The target is the ribosome maturation factor RimM from Bacteroidota.

Target sequence: MDLEVIGYFSKTHGVKGQLIIKADKDFFIDDVKAVFIETPTGIAPYFVKTFSESNNGFIIELEDIDAVEKAKKLIGKQVRINADLINETEAEFDWMGYEVIDKHYGSLGTVFSVSDNGQQVLVTIKFKEKEVILPLADDFIEKIDENEKKLFFNAPEGLIDVYLTDI

Starting binder sequence: SRKLERKIVLIAIYLAEYAPEFSEEEKRIIEEVRRAGSIEELERRYRENPDDEAARRVLSYLESYMEVLRRRLQ

A model of the two together, with the target as the first chain:
Amino acid sequence: MDLEVIGYFSKTHGVKGQLIIKADKDFFIDDVKAVFIETPTGIAPYFVKTFSESNNGFIIELEDIDAVEKAKKLIGKQVRINADLINETEAEFDWMGYEVIDKHYGSLGTVFSVSDNGQQVLVTIKFKEKEVILPLADDFIEKIDENEKKLFFNAPEGLIDVYLTDI
Amino acid sequence: SRKLERKIVLIAIYLAEYAPEFSEEEKRIIEEVRRAGSIEELERRYRENPDDEAARRVLSYLESYMEVLRRRLQ
């Protein structure tokens, strides 16, 4: 697991031990389950109860940090998260990690790259050892399940095959 | 390589055909590119007649997809 610093605990928030993370907001962060904080014995995980945006970064509630006295001990420490949760674009945030399930081929794998060519959002999956690039066109999308992060797709005949064959 | 470029062109045609509504002339141009496996003749046609809006539009669409494909497949 690669960790990346997103900011630091700048001050306490409220009376129940919430904390404000001061951060640069040039990125989009997926649902955070744990943050990693440097201690005298090494980097330790702190599990997240709630995580939301604020004016200057994020507001966080940590398990076991339920009083202002406990929260104050974390002030000034750098906050690290799993780097895989950090997205540079809104399209990347929306679609990274979705499983693409095609009507004819079944699972095509999980989206690991997202781009936009000015015409469409394009997602990349790896299917049968080939990188396959699919447009997120309305005509090809059967259903979106945001809870399970599944994109039900109906690719036009031949599109996926062209990636699989040597022409 | 030349085989990779041909594959990129053909994929770009697949992607472009499903994105916008193309006119009959634009569809004819796309079919010519498909048969050739290259945009070179289309590029020449547009350079020789910049007022050819059908050639311009097809070339613009194909190039936008080819740019993404070249980055990923190379």

All structures and binding effects here come from computation, not from measurement.

## Design 1: Leu15 to glutamine

With glutamine in place of Leu15 in the binder's helix 1, the design scores below the starting binder, which remains the template for further edits. The leucine rests against the target's Pro135 and Leu159, whereas the glutamine version cannot be placed reliably on RimM. A polar amide probably suits this hydrophobic patch poorly.

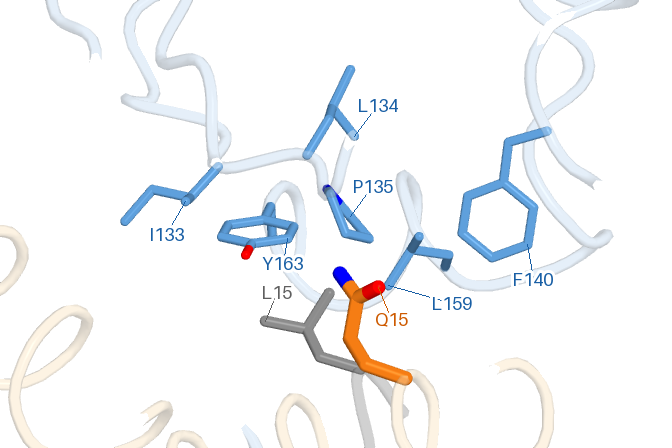
Glutamine (orange) in place of Leu15 (gray), with target residues including Pro135 and Leu159 in blue. Only one of the repeated predictions is pictured each time, with dashes for its possible hydrogen bonds; the text counts only contacts that most of the models share.

## Design 2: Leu69 to lysine

Lysine in place of Leu69, in helix 4, lowers the predicted affinity, so leucine stays. It covers the target's Ile133, and with lysine no dependable binding mode emerges. The likely cost is putting a charge against a nonpolar side chain.

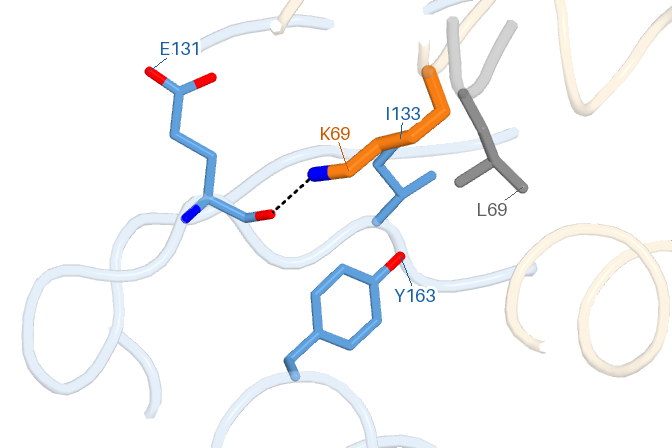
Lysine in place of Leu69, with the target's Glu131, Ile133 and Tyr163.

## Design 3: Ala19 to serine

Serine in place of Ala19, in the loop after helix 1, scores level with the template and is not kept. Alanine lies against the target's Gln120, which serine only grazes, and binder Tyr65 loses contact with target Gln119. The added hydroxyl finds no steady partner on RimM.

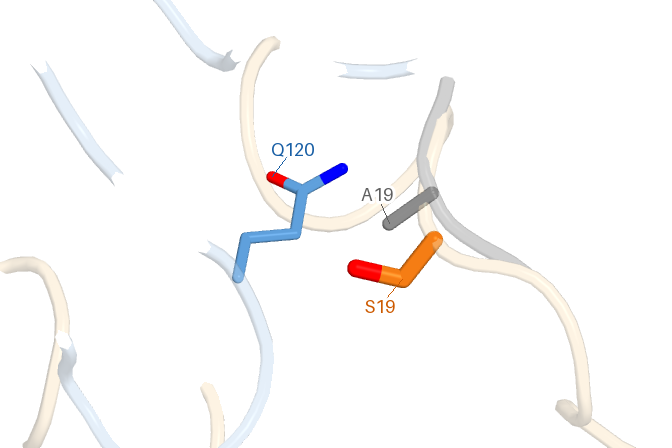
Serine in place of Ala19, beside the target's Gln120.

## Design 4: Tyr61 to arginine

Arginine in place of Tyr61, in helix 4, leaves predicted affinity about the same, and the template stands. Both side chains lean on the target's Gln119 and hydrogen-bond to it, so arginine seems to do the same job. New contacts elsewhere, with target Gln120 and Ser115, bring no net gain.

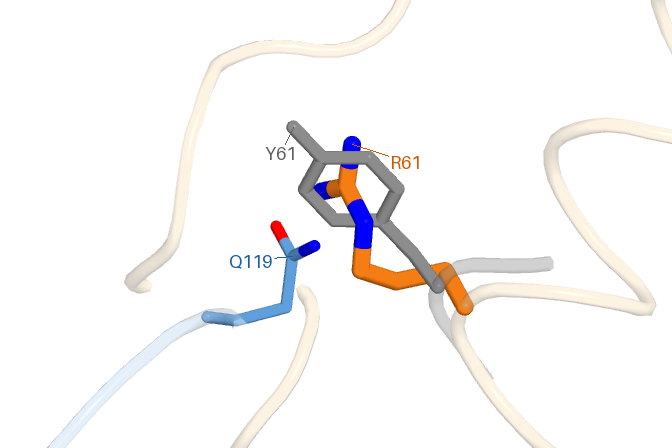
Arginine in place of Tyr61, beside the target's Gln119.

## Design 5: Leu15 to tyrosine

With tyrosine in place of Leu15, the design is predicted to bind about as tightly as the template, which keeps its leucine. The ring preserves the contacts with target Pro135 and Leu159, supporting the idea that this position needs nonpolar surface. Tyrosine also hydrogen-bonds to the target's Tyr163 and Ile133 backbone, but binder Tyr61 and Tyr65 lose their bonds to target Gln119 and Gln120, perhaps cancelling the benefit.

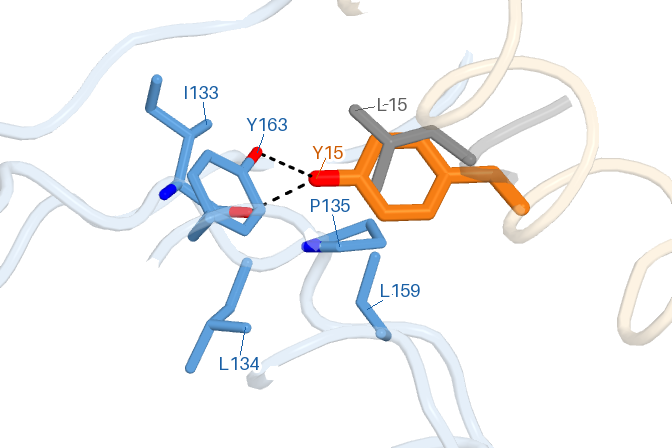
Tyrosine in place of Leu15, among the target's Ile133, Pro135, Leu159 and Tyr163.

## Design 6: Arg6 to alanine

Alanine in place of Arg6, early in helix 1, scores much like the template and is set aside. Neither residue holds a lasting contact with RimM, so the charge appears dispensable to the interface.

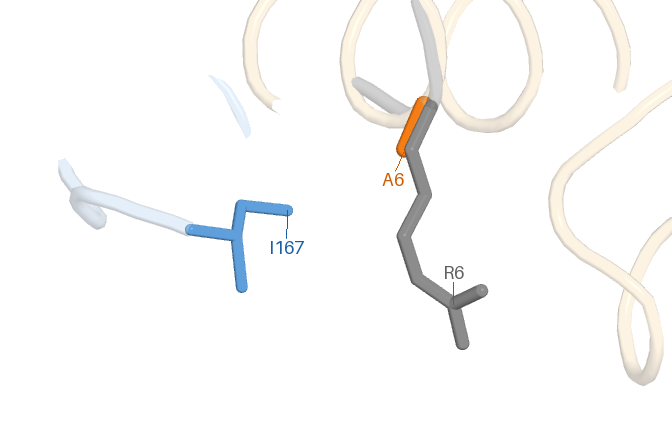
Alanine in place of Arg6, with the target's Ile167.

## Design 7: Leu10 to phenylalanine

Phenylalanine in place of Leu10, in helix 1, makes no real difference to predicted affinity and is not adopted. Leucine just brushes the target's Ile167, while the larger ring settles against target Val162. Binder Ile11 and Tyr14 already touch that valine, which may leave little more to bury.

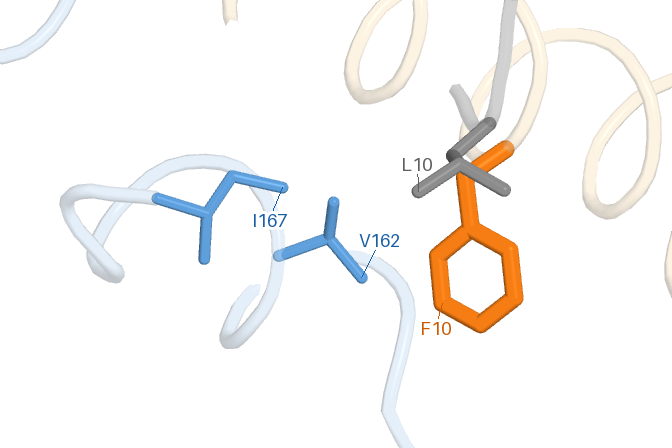
Phenylalanine in place of Leu10, with the target's Val162 and Ile167.

## Design 8: Tyr18 to leucine

Leucine in place of Tyr18, at the end of helix 1, scores on a par with the template, so tyrosine stays. Both meet the target's Phe140 and Pro156, suggesting that these contacts need no aromatic ring. Binder Leu15 parts from target Leu159, and binder Tyr65 loses its hydrogen bond to target Gln120, at no evident net cost.

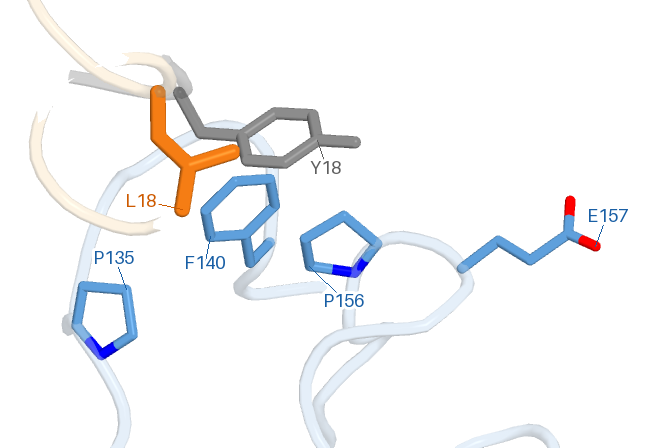
Leucine in place of Tyr18, near the target's Phe140 and Pro156.

## Design 9: Ala19 to glutamate

With glutamate in place of Ala19, predicted affinity is essentially unchanged, and the edit is dropped. Glutamate rests on the target's Gln120 as alanine does, and its carboxylate gains no salt bridge to RimM. This loop position seems to tolerate a charge without profiting from it.

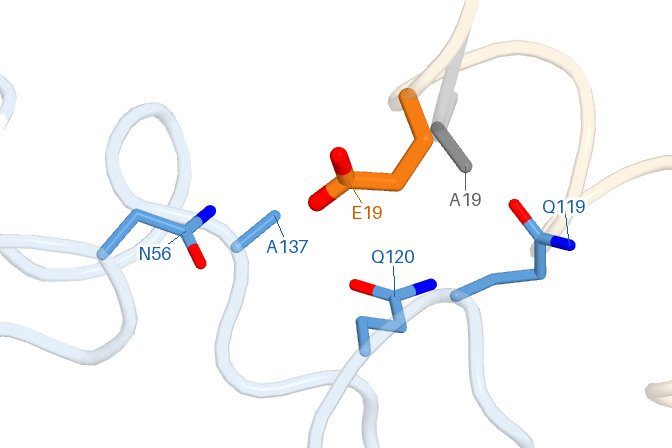
Glutamate in place of Ala19, near the target's Gln119, Gln120 and Ala137.

## Design 10: Tyr14 to valine

Valine in place of Tyr14, in helix 1, scores about the same as the template and is not carried forward. The tyrosine spreads across the target's Gly158, Leu159 and Val162, whereas the short valine hardly reaches Leu159. Binder Lys7 also loses its hydrogen bond to the backbone of target Tyr163. The contacts do not explain why these losses are tolerated.

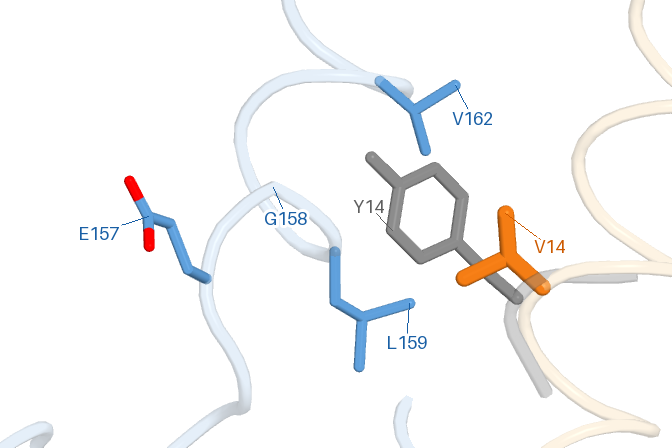
Valine in place of Tyr14, near the target's Gly158, Leu159 and Val162.

## Design 11: Tyr18 to alanine

With alanine in place of Tyr18, the design is predicted to bind more tightly and becomes the template. Alanine gives up the target's Pro156 but still touches Phe140, and its backbone now hydrogen-bonds to target Gln120. Since leucine here changes little, small size is the plausible advantage: a methyl group may let the helix end seat more comfortably.

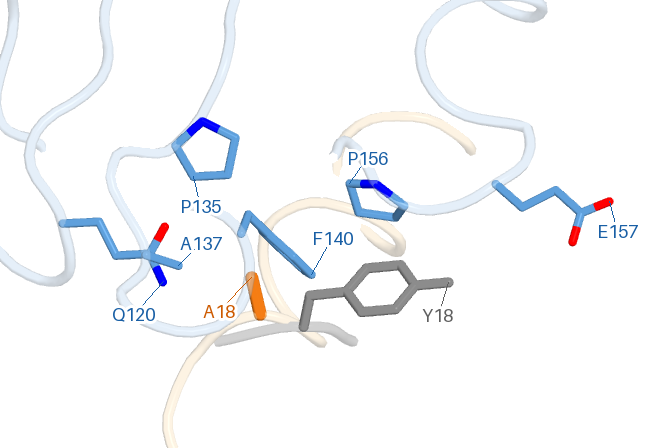
Alanine in place of Tyr18, near the target's Gln120, Phe140 and Pro156.

## Design 12: Tyr61 to lysine

Lysine in place of Tyr61 scores level with the new template and is not retained. It lies along the target's Gln119 but lacks tyrosine's hydrogen bond. Elsewhere, hydrogen bonds form to target Gln120 and Ser113 while binder Leu69 leaves target Ile133, so gains and losses may balance.

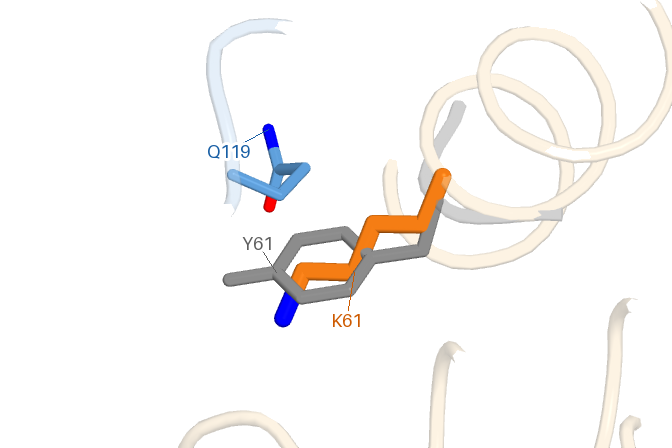
Lysine in place of Tyr61, beside the target's Gln119.

## Design 13: Tyr61 to serine

Serine in place of Tyr61 gives a higher predicted affinity and joins Ala18 in the template. It keeps the hydrogen bond to the target's Gln119 without the ring's bulk. New hydrogen bonds link binder Ser64 to target Gln119, the binder's Leu15 backbone to target Gln120, and binder Arg72 to target Ser113. The latter two also appear with lysine, so they are unlikely to be the whole explanation. As neither arginine nor lysine helps, a short polar side chain seems the better fit beside Gln119.

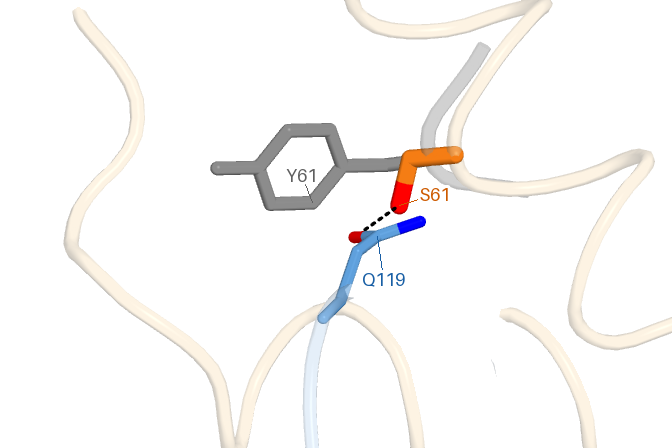
Serine in place of Tyr61, beside the target's Gln119.

## Design 14: Glu17 to leucine

Leucine in place of Glu17, in helix 1, leaves predicted affinity about where it is, and glutamate stays. Neither side chain engages RimM consistently, so the added hydrophobic surface apparently has nothing there to cover.

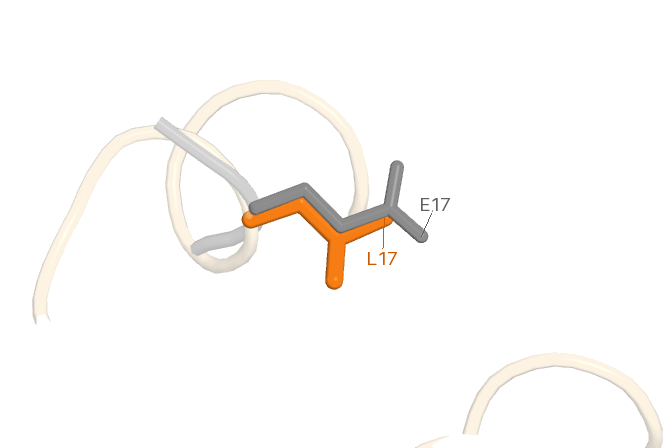
Leucine in place of Glu17, with no target residue near enough to draw.

## Design 15: Val33 to alanine

Alanine in place of Val33, in helix 2, scores above the template and is carried forward. Neither residue has a stable contact with RimM, so the effect is presumably indirect, perhaps through how the binder's helices fit together. Binder Tyr14 now reaches target Pro156, and binder Ala19 and Pro20 close against target Gln119. Meanwhile binder Lys7 loses its packing with target Tyr163, and binder Ser64 its hydrogen bond to Gln119, so the contacts alone do not settle the cause.

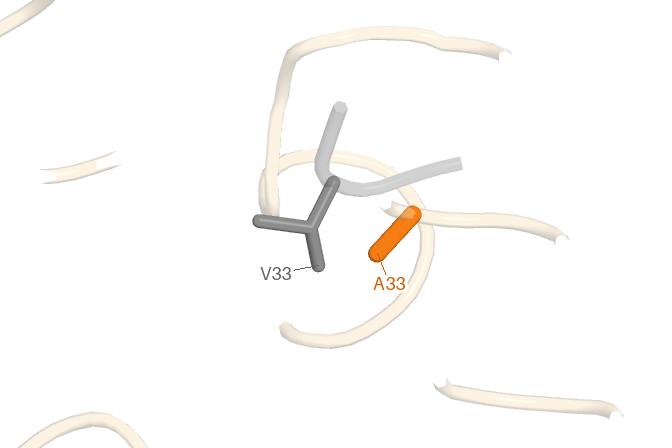
Alanine in place of Val33, with no target residue near enough to draw.

## Design 16: Phe22 to alanine

With alanine in place of Phe22, in the loop after helix 1, the design is predicted to bind more weakly, and phenylalanine stays. Its ring lies against the target's Gln119, a contact alanine cannot maintain. Binder Ala19 and Pro20 also come away from Gln119, and binder Leu15 from target Leu122. The ring may therefore both touch the target and brace the loop.

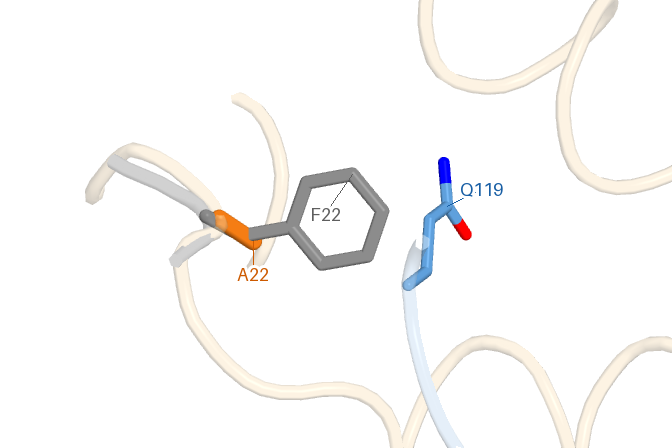
Alanine in place of Phe22, with the target's Gln119.

## Design 17: Ala18 to tyrosine

Tyrosine in place of Ala18 scores far below the template, which keeps its alanine. The methyl group sits against the target's Pro135 and Phe140. Tyrosine trades Pro135 for Pro156 and hydrogen-bonds through its backbone to target Gln120. Binder Leu15 shifts from target Leu122 to Leu159 and loses its own backbone bond to Gln120, while binder Tyr65 loses its bond to target Gln119. Bulk here probably displaces helix 1. The penalty exceeds the gain in design 11, hinting that the edits adopted since then rely on a small residue here.

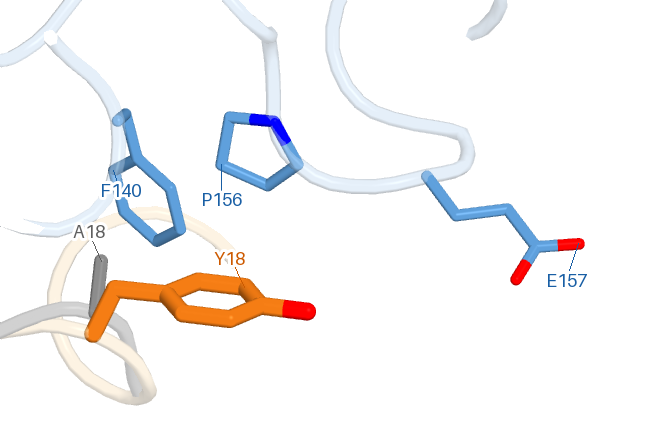
Tyrosine in place of Ala18, with the old binder overlaid on the new pose, near the target's Phe140, Pro156 and Glu157.

## The resulting binder

The best design carries alanine in place of Tyr18, alanine in place of Val33 and serine in place of Tyr61. It scores far above the starting binder, and its interface is predicted with confidence.

Final binder sequence: SRKLERKIVLIAIYLAEAAPEFSEEEKRIIEEARRAGSIEELERRYRENPDDEAARRVLSSLESYMEVLRRRLQ

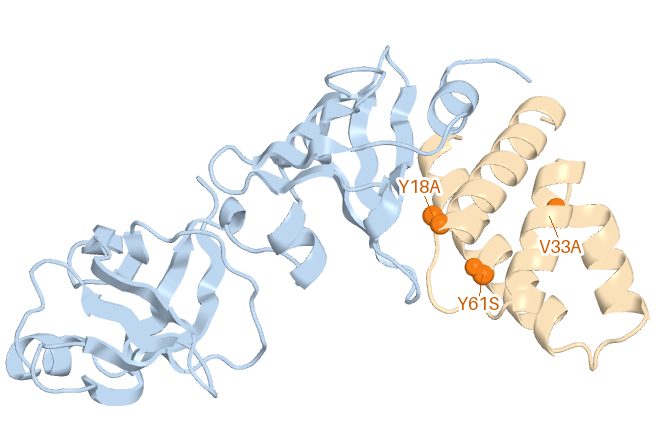
The whole final complex, with the target pale blue, the binder pale orange and the side chains that differ from the start as orange spheres.

The predictions favor a hydrophobic face built from binder helices 1 and 4. Binder Ile11 covers target Val162 and Tyr163, binder Leu15 meets target Leu122 and Pro135, and binder Leu69 meets target Ile133. Binder Tyr14 makes broad contact too, though valine is tolerated there in the starting binder. Around this face, binder Arg72 forms a salt bridge with target Glu131, and binder Ser64 and Tyr65 hydrogen-bond to the target loop bearing Asn117, Gln119 and Gln120. No edit tests those three binder positions or Ile11.

The preferred binder side chains are small at several places: alanine at 18 against target Phe140, serine at 61 beside target Gln119, and alanine at 33 away from the interface. At 22, by contrast, the phenylalanine ring is worth keeping. The predictions argue against bulk at binder position 18, trimming 22 to alanine, glutamine at 15 and lysine at 69, where RimM appears to want nonpolar surface from both positions.